The target is translation initiation factor 6 from Candidatus Woesearchaeota.

Target sequence: MPFPQTGVSQSNCALNNMKIAKLSFYGNPNIGLYAYATDRYCLVGRGVADRFISDIEKHLRVPVHRVNIAGTSLIGALVAGNSRCLLLPKIVFDDEIKELEAFGITCRVLNTDLTALGNNIVCNDRGAIISAEYSDDEKKAIEEALGVPAAKMKIGGVDVVGSSVAANQRAGLIHIGASGEEKREVEKMLGISLERTTVNFGNPYVSSGLILNSKGLIMGEPTTTIEVMQIQDAFTE

Starting binder sequence: GFDEAFEEIYNNYKEAQKEFKEAVRKGSKGDLKKVLHKANAYIKNLKLLKQLFPGPDNDKAVDALIKDLEELVKAIEDAL

Folding the sequences together gives this model.
Amino acid sequence: MPFPQTGVSQSNCALNNMKIAKLSFYGNPNIGLYAYATDRYCLVGRGVADRFISDIEKHLRVPVHRVNIAGTSLIGALVAGNSRCLLLPKIVFDDEIKELEAFGITCRVLNTDLTALGNNIVCNDRGAIISAEYSDDEKKAIEEALGVPAAKMKIGGVDVVGSSVAANQRAGLIHIGASGEEKREVEKMLGISLERTTVNFGNPYVSSGLILNSKGLIMGEPTTTIEVMQIQDAFTE
Amino acid sequence: GFDEAFEEIYNNYKEAQKEFKEAVRKGSKGDLKKVLHKANAYIKNLKLLKQLFPGPDNDKAVDALIKDLEELVKAIEDAL
């Protein structure tokens, strides 16, 4: 599917202050791998067309900046962060850091061999869940940079906890295979409620199919009507 | 998917080869160190791509480009 038929569909409700839409980047539904969003900005790779930038700005209500990380557009897989800072992998280039700082973004480089930070860290302003593969020293570095406590976990038997949870400051989604105990531990650490779901027609790695902040949520186009309803329920107060 | 991300890294590799040749021509050890850092980063990116999009054809393409990048890294290190 070379272009979306419509870039956006919206649901506005007095009790729901989030805007929800579907998108694919040139038919690629794994939009969360190529973007990273906060309540202050969204990052996308340099090759993202202006039309998609406009759609993202409209729904997330933040400026969108084109940047690559370590020369690639896989932003969502490589970075993690909260309102305090953006965590960058040690493979980042100096000119990329300078560009991010010119956008007004506070950056911290994490010295770890686990360079796919977005796949291995999920966090908000209350806490972080990180891969069990991080050392205790790396956990302390993450806590210090983000200003929140962190817990090492597996979710559904996998170490890629950042891929398994998509969260903002109020609510989130978790891998459909997560146990009840795993769900409760993540909810406690992040201070939010989670819903088990899939995205993009059965994909359990919910972060890969989503771009979200507190103002909006964008999901990949193959996301089914039932998945959309489950996702809407998770973010409705 | 895989094809777009792989092509991006392949183009980065081709550009790194040009940067290496120019760094040697200029005698710039600073530029050699910069392109070395880039080449090592691209190997890490390919390993990530292999994890994100597993499959025998994808793995073969990734492994071949990693080998090419490892040859470039060796050439850069020899020039330093």

All structures and binding outcomes described here were predicted computationally, and none was measured by experiment.

## Round 1

With G1I, A5H, K44F and A75E, the binder ranked better than the starting design and became the current lead. In its second helix, Phe44 gave up the lysine's hydrogen bond to the backbone of target Asp113, kept contact with Ile91, and added Lys90 and Thr115, a surface that plausibly suits an aromatic ring. In the first helix, His5 hydrogen-bonded to target Tyr34 and lay against Leu74, whereas alanine had only grazed Tyr34. Ile1 met target Asn28, and Glu75 made no lasting contact. No mutation could be credited individually.

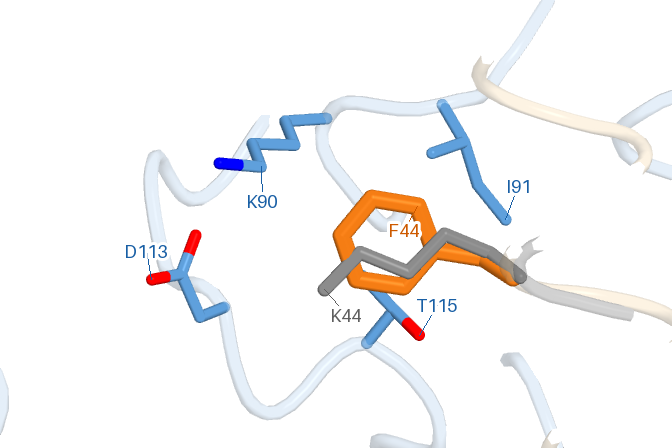
K44F beside target Lys90, Ile91, Asp113 and Thr115, with the old side chain gray, the new one orange and target residues blue. Only one of the repeated predictions is pictured each time, with dashes for its possible hydrogen bonds; a bond that most other predictions lack is treated as absent in the text.

## Round 2

The combination of H5D, E15S and K33E was predicted to bind better and was carried forward. Asp5 retained the hydrogen bond to target Tyr34 but no longer reached Leu74. Nearby, binder Glu8 recovered hydrogen bonds to target Thr72 and the Ser73 backbone that had been lost in round 1, so the smaller residue may have let this polar network settle. Positions 15 and 33 had no stable target contact before or after.

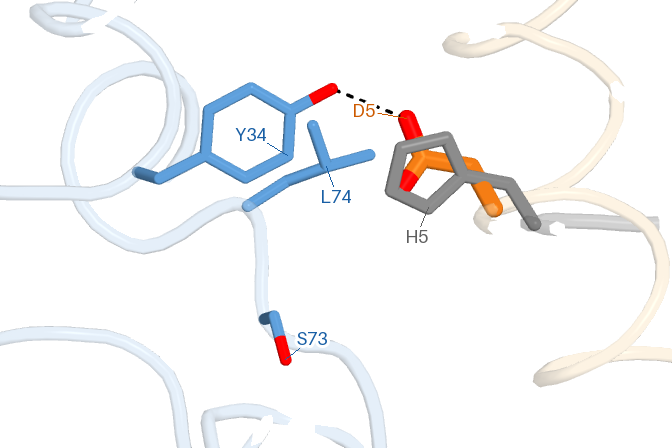
H5D with target Tyr34, Ser73 and Leu74.

## Round 3

A variant carrying E8N, K38R, L48R and L49K ranked far worse than the current lead. The model could not place it reliably, leaving only the former contacts to interpret. Asparagine lacks the reach and charge with which binder Glu8 had engaged target Thr72 and Ser73. Positive charges also replaced Leu48, which had rested on target Leu78, and Leu49, at the edge of Leu74. These changes seemed more disruptive than the conservative K38R beside target Phe93.

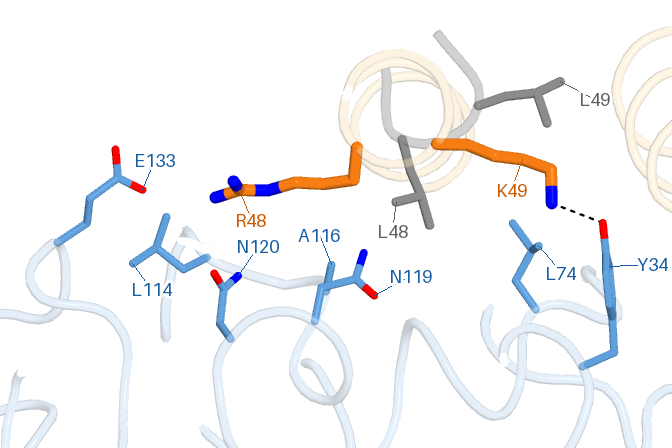
L48R and L49K with target residues including Tyr34, Leu74, Ala116 and Asn119.

## Round 4

Together, K38I, L49M, L52F and F53L made a much poorer predicted binder. No dependable complex emerged. Binder Leu52 had fitted against target Leu33 and Leu74, where a rigid ring may have been too bulky, and a branched isoleucine may have matched target Phe93 less well than the flexible Lys38. Leu49 and Phe53 had been marginal to the interface.

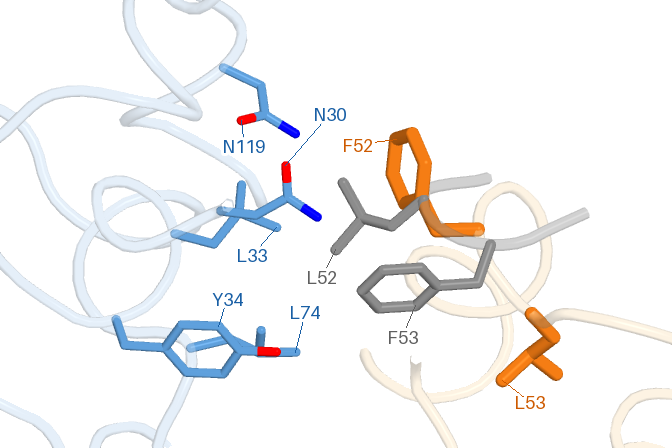
L52F and F53L, overlaid on the earlier design's pose, near target Asn30, Leu33, Tyr34 and Leu74.

## Round 5

After I1N, N12Y and L52M, the design strongly underperformed in silico. Its position on the target was uncertain. Binder Asn12 had hydrogen-bonded to the backbone of target Gly71, an interaction that a much larger tyrosine would struggle to reproduce. The other mutations altered the Ile1 contact with target Asn28 and the hydrophobic side chain facing Leu33 and Leu74.

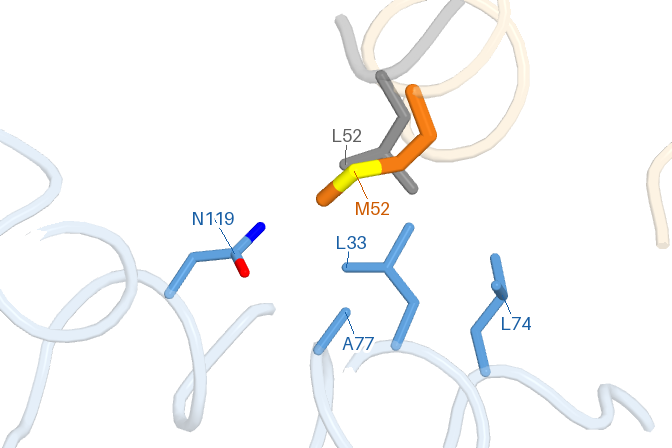
L52M with target Leu33, Leu74, Ala77 and Asn119.

## Round 6

E8Y, K38E and A41I left the binder far less likely to bind, by the model. No credible pose was found. Tyrosine removed the Glu8 carboxylate from the target's Thr72–Ser73 loop, while glutamate reversed the charge beside Phe93. Binder Ala41 had sat against target Ile91 and Phe93, perhaps too closely to admit isoleucine.

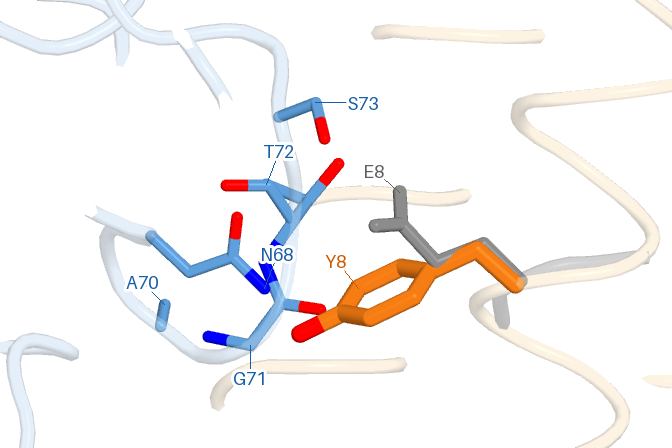
E8Y, superimposed on the earlier design's pose, with target Asn68, Ala70, Gly71, Thr72 and Ser73.

## Round 7

The pair Y42H and L52M ranked about the same as the current lead and was not retained. His42 only brushed target Ala70 and Phe93, whereas tyrosine had rested against Phe93. Met52 kept target Leu74 but lost Leu33. Elsewhere, binder Leu48 gained contact with target Ala116, and Glu8 lost its hydrogen bond to Thr72. This tolerance of methionine suggested that the decline in round 5 owed more to N12Y or I1N.

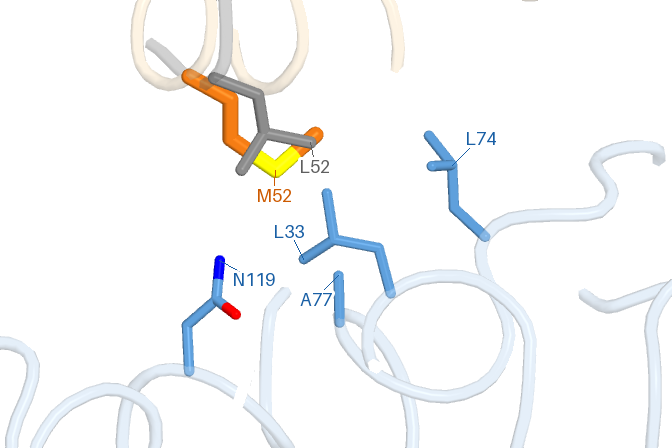
L52M among target Leu33, Leu74, Ala77 and Asn119.

## Round 8

With I1G and K18A, the design outperformed the current lead in silico and replaced it. The restored Gly1 only skimmed target Asn28 and Tyr34, so the isoleucine's contact with Asn28 appeared dispensable. Position 18 remained without stable target contacts. Binder Asp5 now touched target Leu74, and Glu8 added a hydrogen bond to Asn68. The first helix may have seated better, although the contacts did not reveal which mutation was responsible.

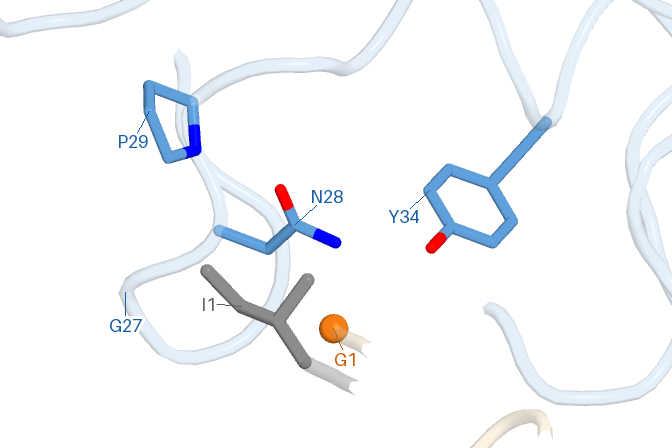
I1G with target Gly27, Asn28, Pro29 and Tyr34.

## Round 9

Predicted binding was far worse with G1S, E8F, L49A and F53M. The variant had no well-defined binding mode. Binder positions 1, 49 and 53 had made only glancing contacts, making E8F the likeliest cause: a phenyl ring cannot replace the glutamate's hydrogen bonds to target Asn68, Thr72 and Ser73.

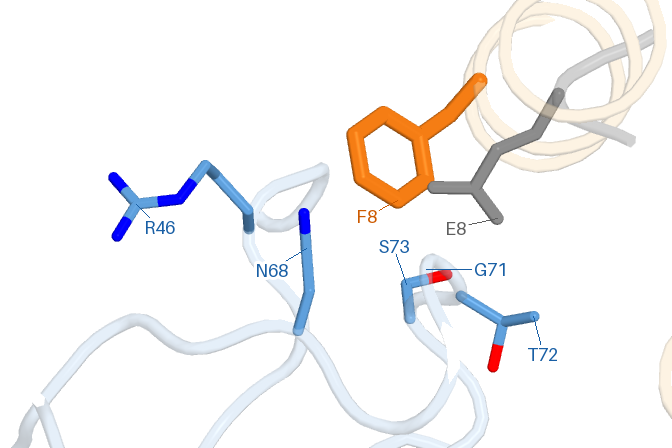
E8F with target Arg46, Asn68, Gly71, Thr72 and Ser73.

## Round 10

The set E8I, K38A, F44N and N45F ranked far below the current lead. Docking was unreliable. Hydrophobic side chains replaced both Glu8 and Asn45, which had hydrogen-bonded to the backbone of target Ala70 and touched Thr72. Conversely, Ala38 and Asn44 offered less nonpolar surface to target Phe93 and Ile91, respectively. Any of these apparent mismatches could have contributed.

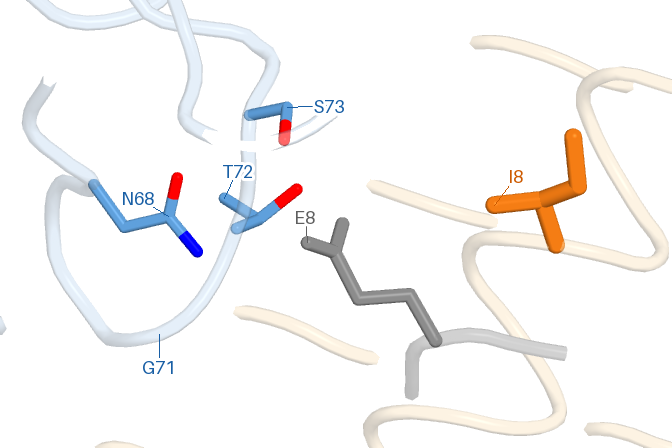
E8I, laid onto the earlier design's pose, with target Asn68, Gly71, Thr72 and Ser73.

## Round 11

Introducing D5H, A18K, V62A and E71K gave a poorer predicted binder. His5 kept the Tyr34 hydrogen bond and Leu74 contact and additionally reached target Tyr26, but binder Glu8 lost its hydrogen bonds to Asn68 and Thr72. The other mutated positions had no persistent target contacts. As in round 1, histidine at position 5 coincided with a reduced Glu8 network, suggesting that its extra contact came at a cost, although it was never tested alone.

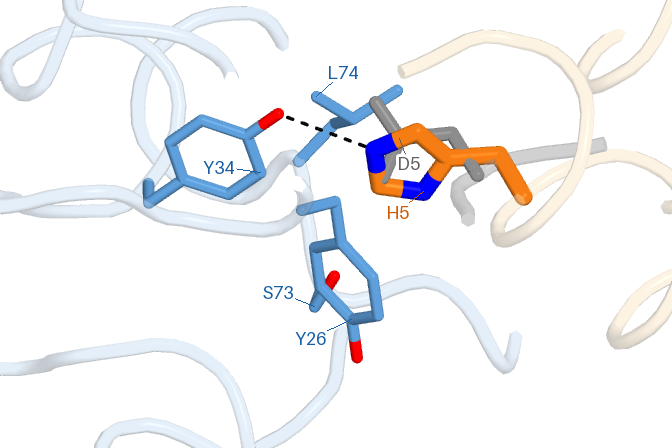
D5H with target Tyr26, Tyr34, Ser73 and Leu74.

## Round 12

By the model, a variant with D5E, H37N and Y42F was much less likely to bind. It could not be positioned with confidence. Binder His37 had hydrogen-bonded to the backbone of target Ile91 and Val92 while its ring lay against Ile91 and Phe93, a dual role that the shorter asparagine might not fill. The other mutations lengthened the acid facing target Tyr34 and removed a hydroxyl beside Phe93, and their effects could not be excluded.

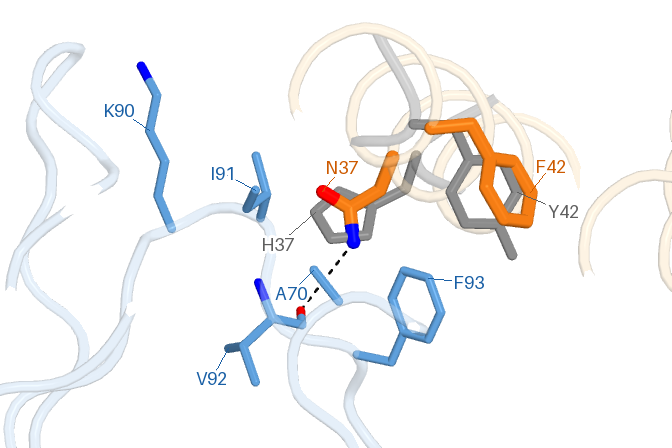
H37N and Y42F with target Ala70, Lys90, Ile91, Val92 and Phe93.

## Round 13

Combining E8Y with A41V produced a far worse ranking. The predicted arrangement was again uncertain. As in round 6, the binder had lost its carboxylate at the target's polar loop and gained a branched side chain against Ile91 and Phe93. Lys38 was intact this time, so the decline did not require its charge reversal.

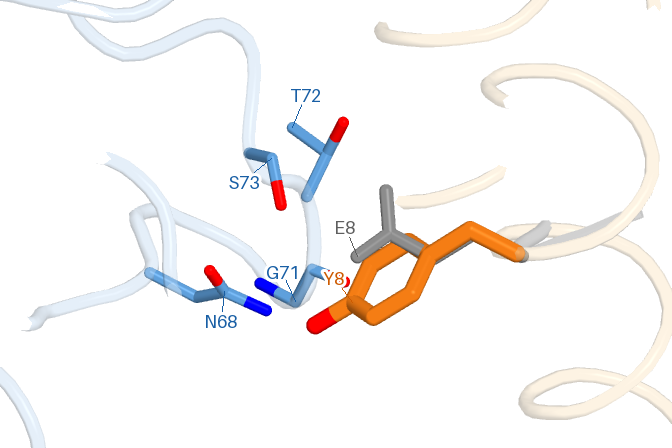
E8Y, placed on the earlier design's pose, beside target Asn68, Gly71, Thr72 and Ser73.

## Round 14

The variant bearing D5I, E8L and L52Y underperformed by a wide margin in silico. No trustworthy pose resulted. Aliphatic side chains at binder positions 5 and 8 could form none of the acids' hydrogen bonds to target Tyr34, Asn68, Thr72 and Ser73. Tyr52 may also have crowded target Leu33 and Leu74.

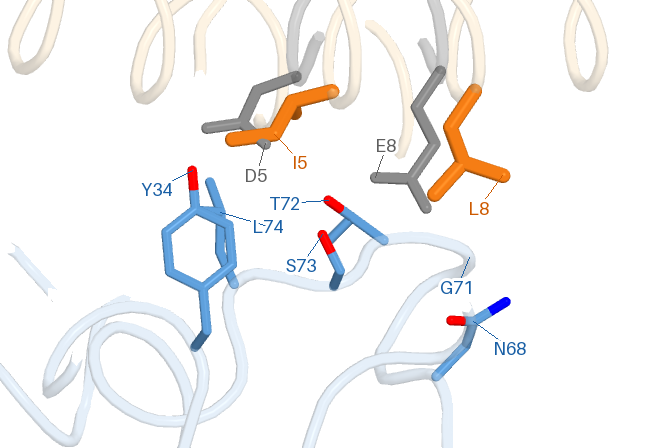
E8L and D5I with target Tyr34, Asn68, Gly71, Thr72, Ser73 and Leu74.

## Round 15

With D5P, N12D, A41P and Q51M, the design was predicted to bind much worse. The model settled on no clear complex. Proline lacks a backbone amide hydrogen and could have distorted both interface helices, besides removing the Asp5 hydrogen bond to target Tyr34. Unlike asparagine, Asp12 could not donate a side-chain hydrogen bond to the backbone of target Gly71. Gln51 had made no lasting contact.

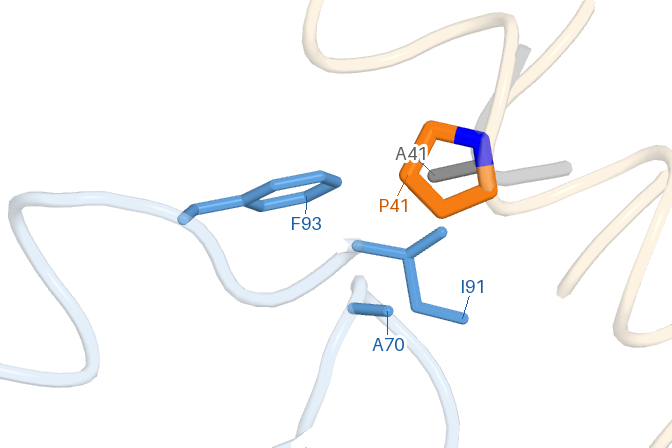
A41P, overlaid on the earlier design's pose, with target Ala70, Ile91 and Phe93.

## Round 16

A41L, L48N and L52Y together yielded a far poorer predicted binder. Its placement remained unresolved. Larger side chains at binder positions 41 and 52 may have obstructed the close fit to target Ile91 and Phe93 and to Leu33 and Leu74. Asn48 put a polar amide where leucine had covered the nonpolar target residues Ala77 and Leu78.

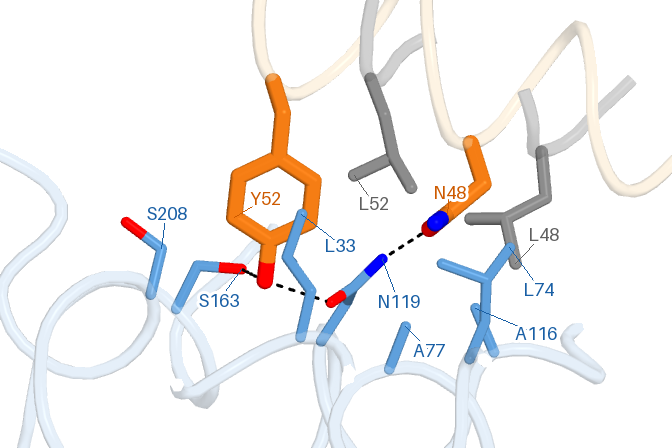
L52Y and L48N with target residues including Leu33, Leu74, Ala77, Ala116 and Asn119.

## Final design

The round 8 design was the best overall. It carried A5D, E15S, K18A, K33E, K44F and A75E, ranked far better than the start, and had a confidently predicted interface.

Final binder sequence: GFDEDFEEIYNNYKSAQAEFKEAVRKGSKGDLEKVLHKANAYIFNLKLLKQLFPGPDNDKAVDALIKDLEELVKEIEDAL

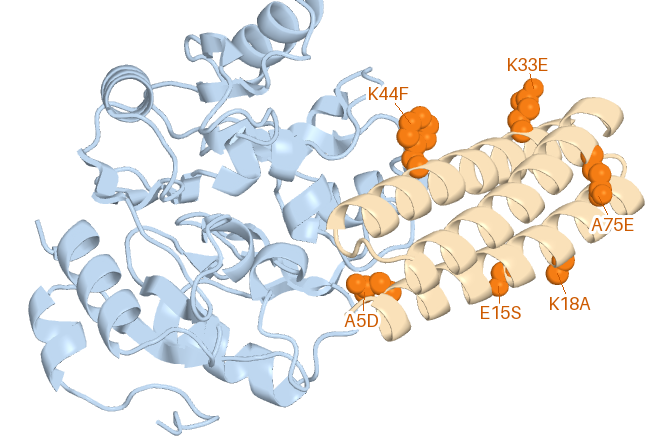
The final complex, with the target pale blue, the binder pale orange and side chains that differ from the start as orange spheres.

## What the predictions favored

On the binder's first helix, the predictions favored compact hydrogen-bonding residues: Asp5 for target Tyr34, Glu8 for Asn68, Thr72 and Ser73, and Asn12 for the Gly71 backbone. Glycine sufficed at position 1.

On the second helix, they favored His37, Lys38, a small Ala41 and aromatic Phe44 around target Ile91 and Phe93, with Asn45 bonding to the Ala70 backbone. Leucines at positions 48 and 52 suited the hydrophobic patch formed by target Leu33, Leu74, Ala77 and Leu78. Histidine in place of Tyr42 and methionine in place of Leu52 were tolerated together.

Every variant that replaced Glu8 or Ala41, made position 48 polar or charged, or put an aromatic ring at position 52 ranked far worse. These are the changes the predictions most consistently argued against, although each was tested only alongside other mutations.